Target, LYR motif-containing protein 2 from Mesangiospermae: MDLQDFLIRARIFKLYRQALRVAARAPPPARGELRQTIRQEIEINRNCNDKQRIRFLISEGLEKLKRLDEMLDMQGH

Starting design, a 76-residue minibinder: MSLEEAAREADRLAEAALELLKGSPELVRRVERIRSIARTVFRAEREGSPARRRLGAQVIQFLMWLIENIIREGQN

Modelled complex:
Amino acid sequence: MDLQDFLIRARIFKLYRQALRVAARAPPPARGELRQTIRQEIEINRNCNDKQRIRFLISEGLEKLKRLDEMLDMQGH
Amino acid sequence: MSLEEAAREADRLAEAALELLKGSPELVRRVERIRSIARTVFRAEREGSPARRRLGAQVIQFLMWLIENIIREGQN
């Protein structure tokens, strides 16, 4: 595993950890399926060989989740 | 984007994705599951507080991002 692969995997883990935090705040009827879907999508991306596509997806995903975290912080959570 | 706008856009994106991906049953199944979750979020939050509605809209926008990723996967 080279350094670029290590950094990509670390950012994927950060993305999914933050996505699971958002899932915990979802309305109860959606929580379970949302959590399962996020986990399944992580597993699919772990095996992707296109490093540039993965880096783009990671950057996009982290930006979207940062906006959600800001909304949660504004609500005192 | 309002909760209602997010829900409408998510449905439009999901329907477009289902048409684009109709030759790939696994990709179709994943899009259908995400569409179902987005609809569940909308129904649960539609009469909620402004804070809950804003969160619901953001969750739906995240789900749209997942659909977009599936579309990209199917086009490569």

The site was a largely helical surface of the target, with a nonpolar centre that included Ala19, Val22, Leu34, Ile38 and Leu68, a loop at Ala26 and Pro27, and charged residues such as Glu33, Glu41 and Glu60. Helix 2 of the starting binder laid Ile37 against target Glu33, Leu34 and Thr37, and met target Pro27 through Val41, Ala44 and Glu45. Helix 3 presented Leu55, Gln58, Phe62 and Trp65. Binder Arg30 and Arg72 formed salt bridges with target Glu41 and Glu60, respectively. All structures and binding changes came from a computational model, and none was measured.

With Q61E applied to the starting design, predicted binding was essentially unchanged. Neither glutamine nor glutamate at this helix 3 position made a lasting contact with the target, so the added charge apparently had little to act on. The replacement was not kept.

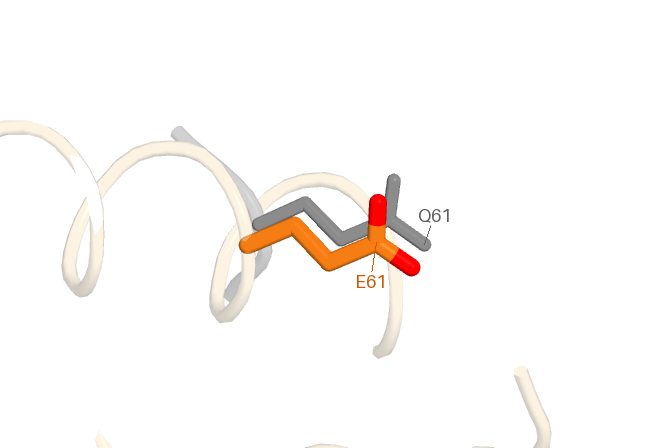
Q61E, with the old side chain in gray and the new one in orange; target residues, blue in close-ups, were too distant to be drawn. These views use one predicted model apiece and draw its polar contacts as dashes; some don't hold up in repeat predictions, and the text doesn't count them.

The R33V/V59M variant was computed to bind about as well as the starting design. On helix 2, binder Arg33 had hydrogen-bonded to target Gln36, Thr37 and Gln40, whereas valine only grazed Thr37. On helix 3, the longer Met59 reached target Ala26, while binder Ala44 lost target Pro29. Gains and losses may have cancelled, and neither replacement was retained.

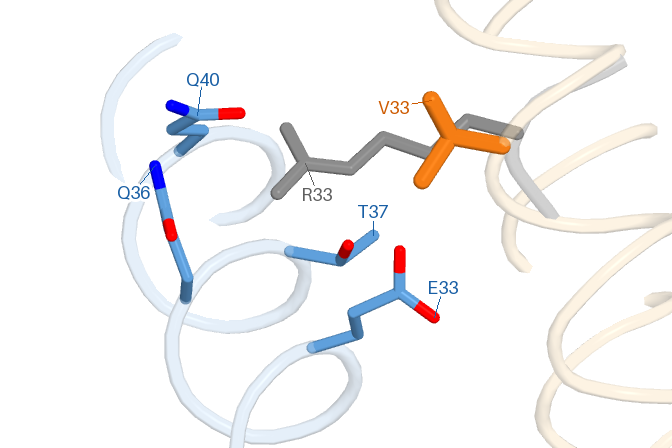
R33V beside target Glu33, Gln36, Thr37 and Gln40.

When Q58A was put into helix 3, modelled affinity held. Alanine kept the glutamine's contact with target Leu68 and added Met71, which binder Arg54 lost. The long polar side chain thus seemed dispensable, but the working design stayed as it was.

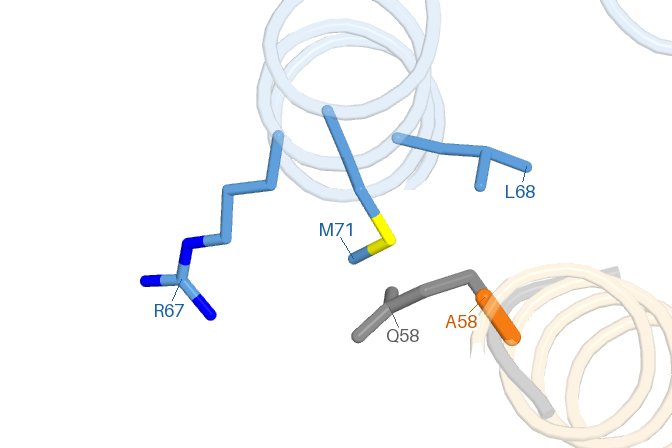
Q58A beside target Arg67, Leu68 and Met71.

S36R/F62L seemed neutral for predicted binding. On helix 2, Arg36 turned the serine's marginal contact with target Glu33 into a salt bridge, although binder Arg33 lost its hydrogen bonds to target Gln36 and Thr37. Binder Phe62 had rested against target Ala19, Ile38 and Leu65; leucine kept only Ala19, while neighbouring binder Leu63 gained target Leu34. The effects of the two replacements could not be separated, and both were set aside.

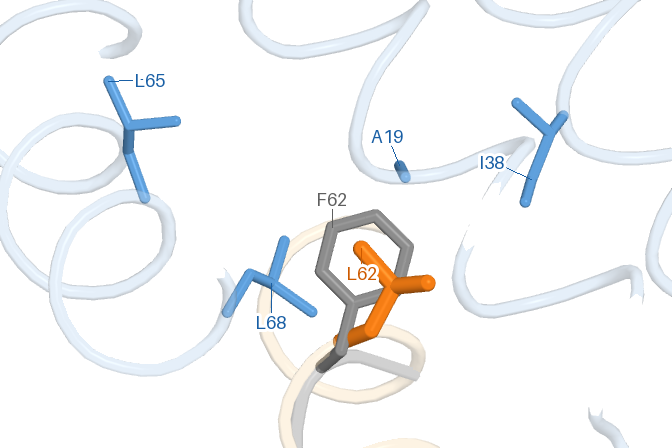
F62L beside target Ala19, Ile38, Leu65 and Leu68.

E73Y probably gave a worse binder, according to the model, and was dropped. Glu73, late in helix 3, had only brushed target Ile44 and Arg53, whereas tyrosine lay against Arg53 and Leu57. The added packing did not explain the decline, though removing a negative charge near target Arg53 may have contributed.

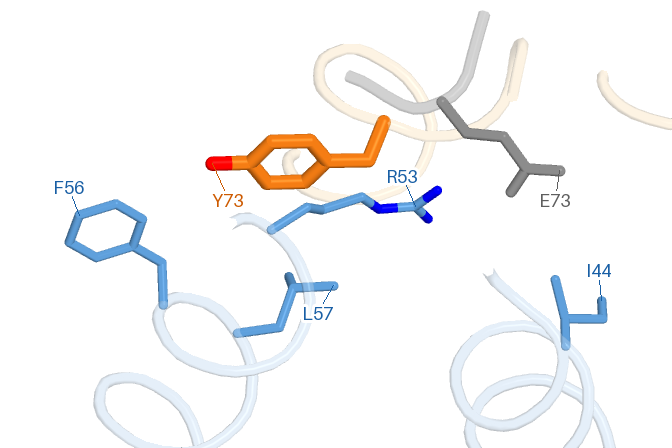
E73Y beside target Ile44, Arg53, Phe56 and Leu57.

In predicted binding, E45F/I70T made the binder far inferior to the working design. Binder Glu45 had leaned on target Pro27, and Ile70 on helix 3 had lightly touched target Glu41. The variant could not be placed reliably on the target, leaving no new contacts to interpret and no basis for blaming either replacement alone.

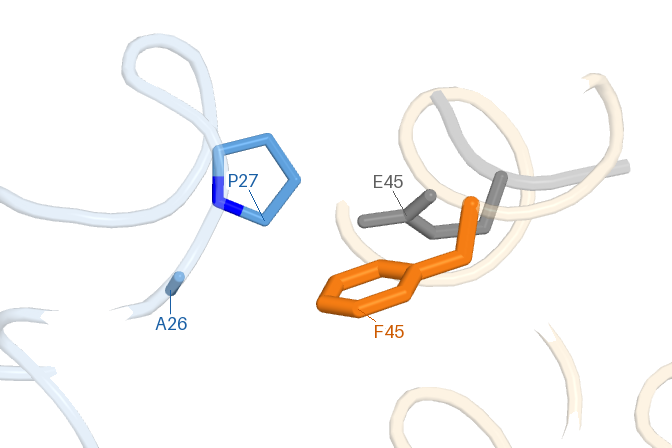
E45F beside target Ala26 and Pro27.

With R72D applied, binding was expected to weaken. This helix 3 position exchanged its salt bridge to target Glu60 for one to target Arg53, and binder Trp65 lost its hydrogen bond to Glu60. The new ion pair apparently did not make up for releasing the target glutamate, and Arg72 was retained.

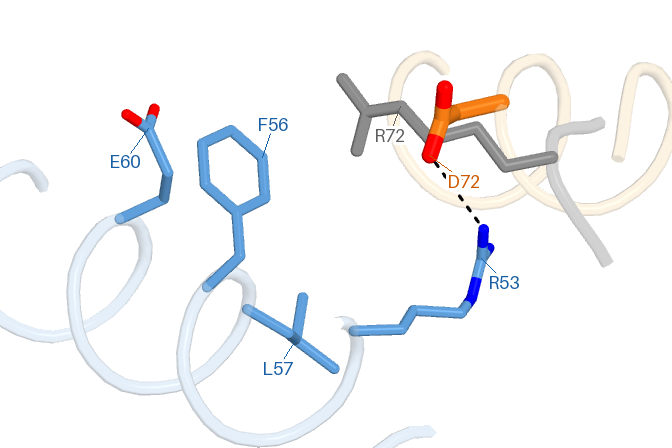
R72D beside target Arg53, Phe56, Leu57 and Glu60.

The I37Y variant was predicted to be a much weaker binder than the working design, which was still the starting sequence. The isoleucine had nestled against target Glu33, Leu34 and Thr37, but with tyrosine no trustworthy bound arrangement emerged. A plausible reading was that the large ring could not fit where helix 2 ran close to the target.

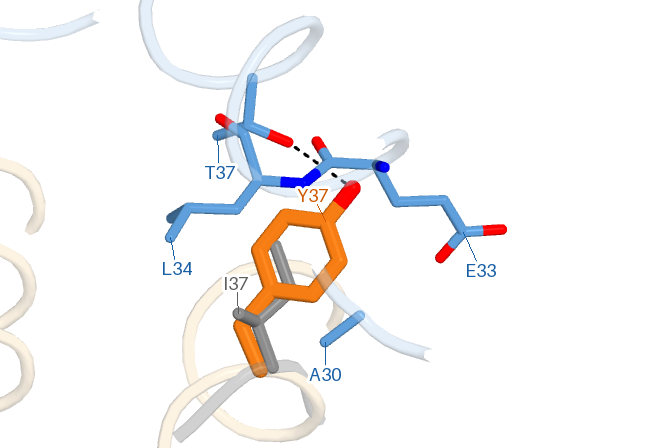
I37Y beside target Ala30, Glu33, Leu34 and Thr37.

When L55A/M64I was introduced into helix 3, computed affinity rose, and this variant became the working design. Alanine gave up the contact of binder Leu55 with target Leu72, and position 64 had no steady target partner before or after. The gains lay elsewhere, with binder Val59 meeting target Ala26 and binder Phe62 meeting target Val22. The helix may have settled differently against the site, but neither replacement could be credited separately.

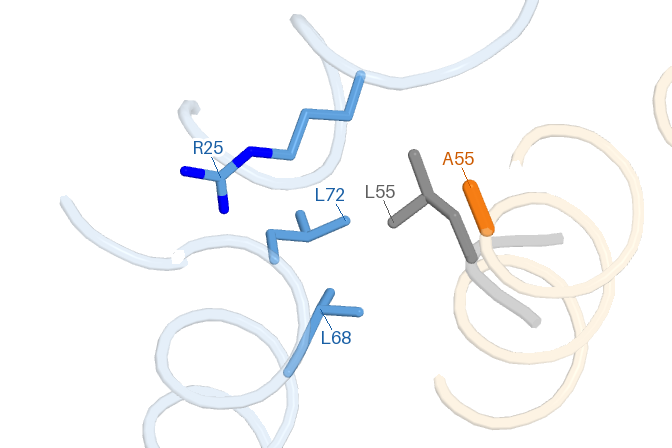
L55A beside target Arg25, Leu68 and Leu72.

E45K seemed to hurt predicted binding severely and was discarded. Lysine still touched target Pro27, but binder Val41 lost that proline, binder Val59 lost target Ala26, and binder Arg52 lost its hydrogen bond to the backbone of target Arg25. New contacts with target Glu41 and Gln75 did not compensate. Reversing the charge may have unsettled the binder's hold around the target loop.

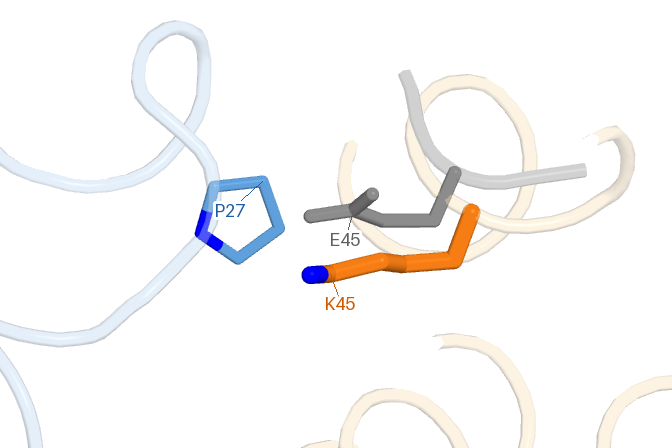
E45K beside target Pro27.

N76H was modelled as a probably neutral change and was not adopted. The binder's terminal asparagine had only skimmed target Arg53, and histidine found no stable partner, consistent with a chain end contributing little.

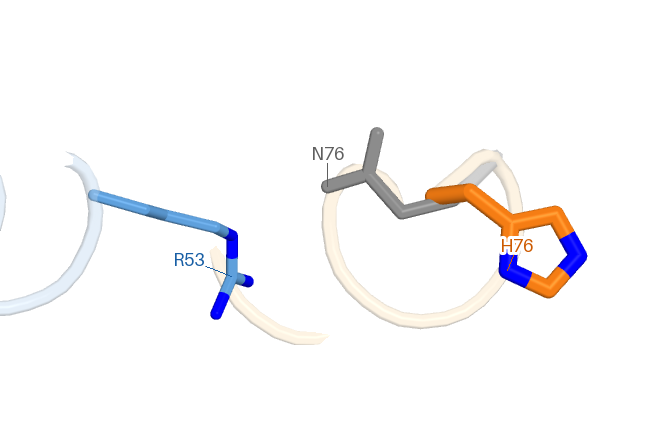
N76H beside target Arg53.

For binding the target, W65Y left the binder on par with the working design in the prediction. Tryptophan had covered target Leu57, Glu60, Gly61 and Lys64 and hydrogen-bonded to Glu60. Tyrosine stayed over Glu60 and Gly61 and bonded to the Leu57 backbone instead, while binder Ile70 gained target Glu41. Either flat ring seemed to suit the space left by the target glycine, and tryptophan stayed.

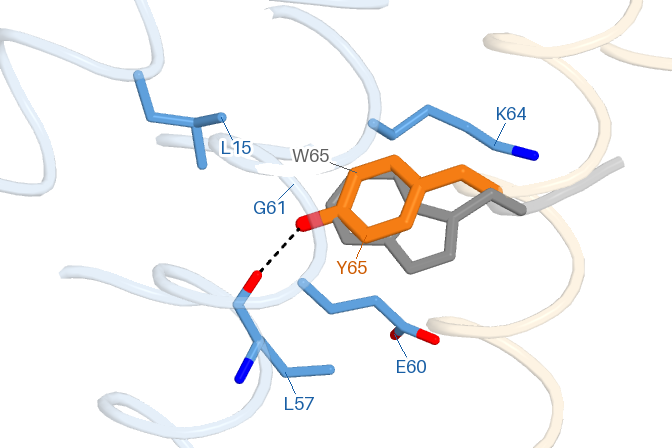
W65Y beside target Leu15, Leu57, Glu60, Gly61 and Lys64.

When Q58A was applied again, now on top of L55A/M64I, predicted binding strengthened, and the replacement was carried forward. Glutamine had contacted target Leu68 and Met71, whereas alanine met Leu68 and Leu72. Binder Gln61 also gained target Leu68, and binder Ile70 gained target Glu41. Because the same replacement had been neutral earlier, its value seemed to depend on its surroundings. Perhaps the methyl group could approach target Leu72 only once binder Leu55 was gone.

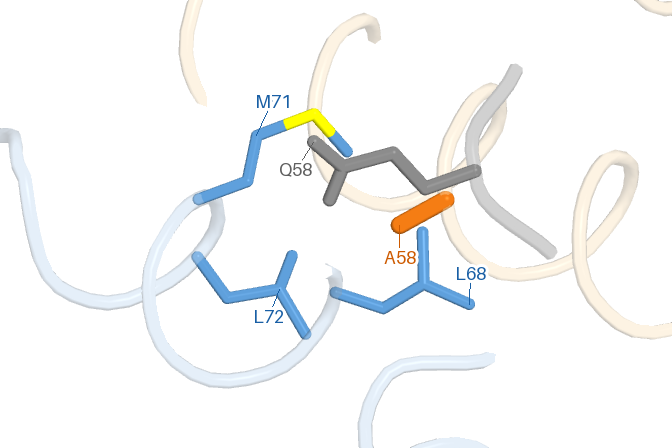
Q58A beside target Leu68, Met71 and Leu72.

The S2T variant was much like the working design in computed binding. Neither residue, in the loop at the binder's amino terminus, steadily engaged the target, and serine was kept.

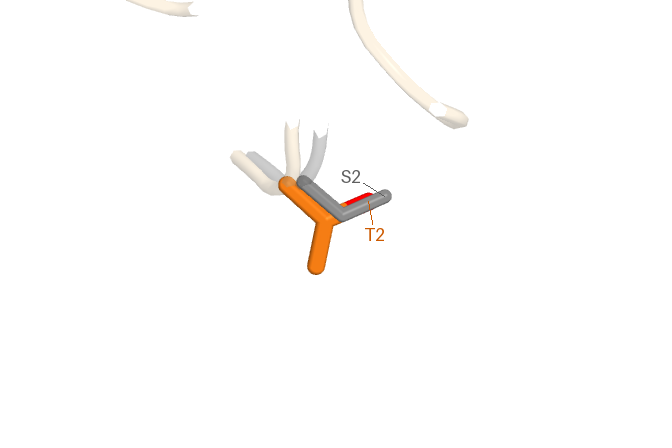
S2T, with no target residue near enough to be drawn.

When F62L was put into the working design without S36R, predicted affinity rose, and the replacement was adopted. Phenylalanine had contacted target Ala19, Ile38 and Leu65. Leucine sat against Val22 and Ile38, and binder Leu63 gained target Leu34. The smaller side chain may have fitted this nonpolar patch better after helix 3 had been trimmed, although S36R could also have masked a benefit in the earlier, neutral pairing.

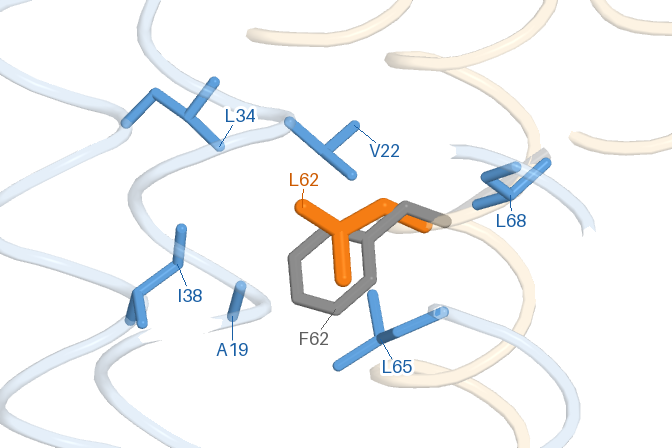
F62L beside target Ala19, Val22, Leu34, Ile38, Leu65 and Leu68.

A58M/Q61M probably produced a worse binder, as computed, and was not kept. Binder Met58 touched target Leu68 and Leu72 as alanine had, and binder Met61 touched target Leu68 as glutamine had. These unchanged partners did not account for the loss. Extra bulk may have held helix 3 away, but neither methionine was tested alone.

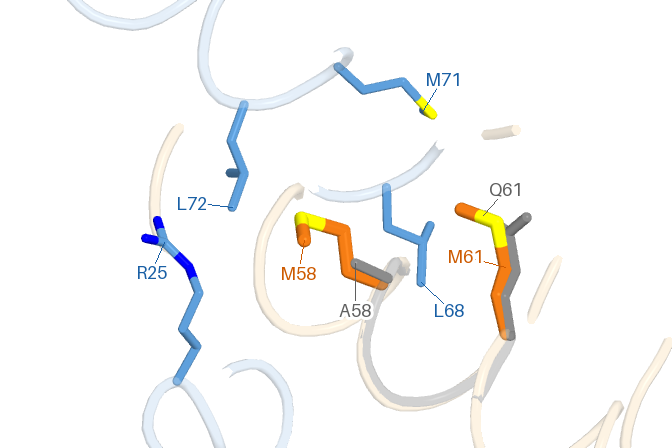
A58M/Q61M beside target Arg25, Leu68, Met71 and Leu72.

The best design overall carried L55A/Q58A/F62L/M64I. Its interface was modelled with confidence, and it was predicted to bind far better than the starting design.

Final sequence: MSLEEAAREADRLAEAALELLKGSPELVRRVERIRSIARTVFRAEREGSPARRRAGAAVIQLLIWLIENIIREGQN

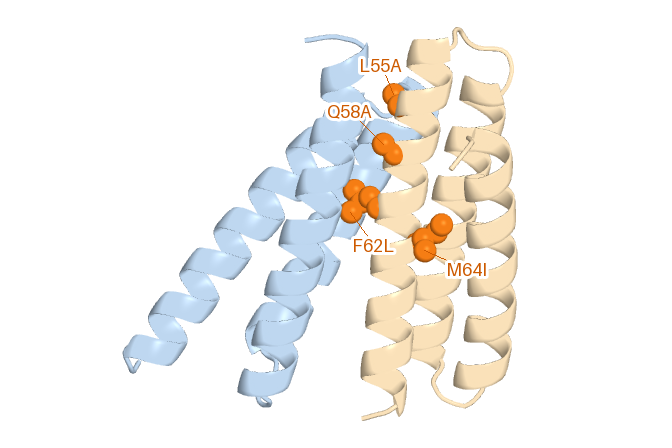
The final complex, with the target in pale blue, the binder in pale orange and the side chains that differed from the start as orange spheres.

Taken together, the predictions favored compact nonpolar side chains where binder helix 3 crossed the target's hydrophobic centre. These were alanine at 58 against target Leu68 and Leu72, and leucine at 62 against target Val22 and Ile38, supported by binder Val59 and Leu63. Both replacements showed a benefit only in designs already carrying Ala55 and Ile64. Binder position 65 accepted either tryptophan or tyrosine, each a hydrogen-bonding aromatic lying over target Gly61.

Elsewhere, the predictions favored keeping binder Ile37 against target Leu34 and Thr37, binder Glu45 with Val41 at target Pro27, and binder Arg72 paired with target Glu60. The salt bridge from binder Arg30 to target Glu41 persisted but was never varied. The changes to avoid in the binder were tyrosine at 37 or 73, charge reversal at 45 or 72, and the pairs E45F/I70T and A58M/Q61M. In these models, close fit appeared to serve the interface better than added bulk.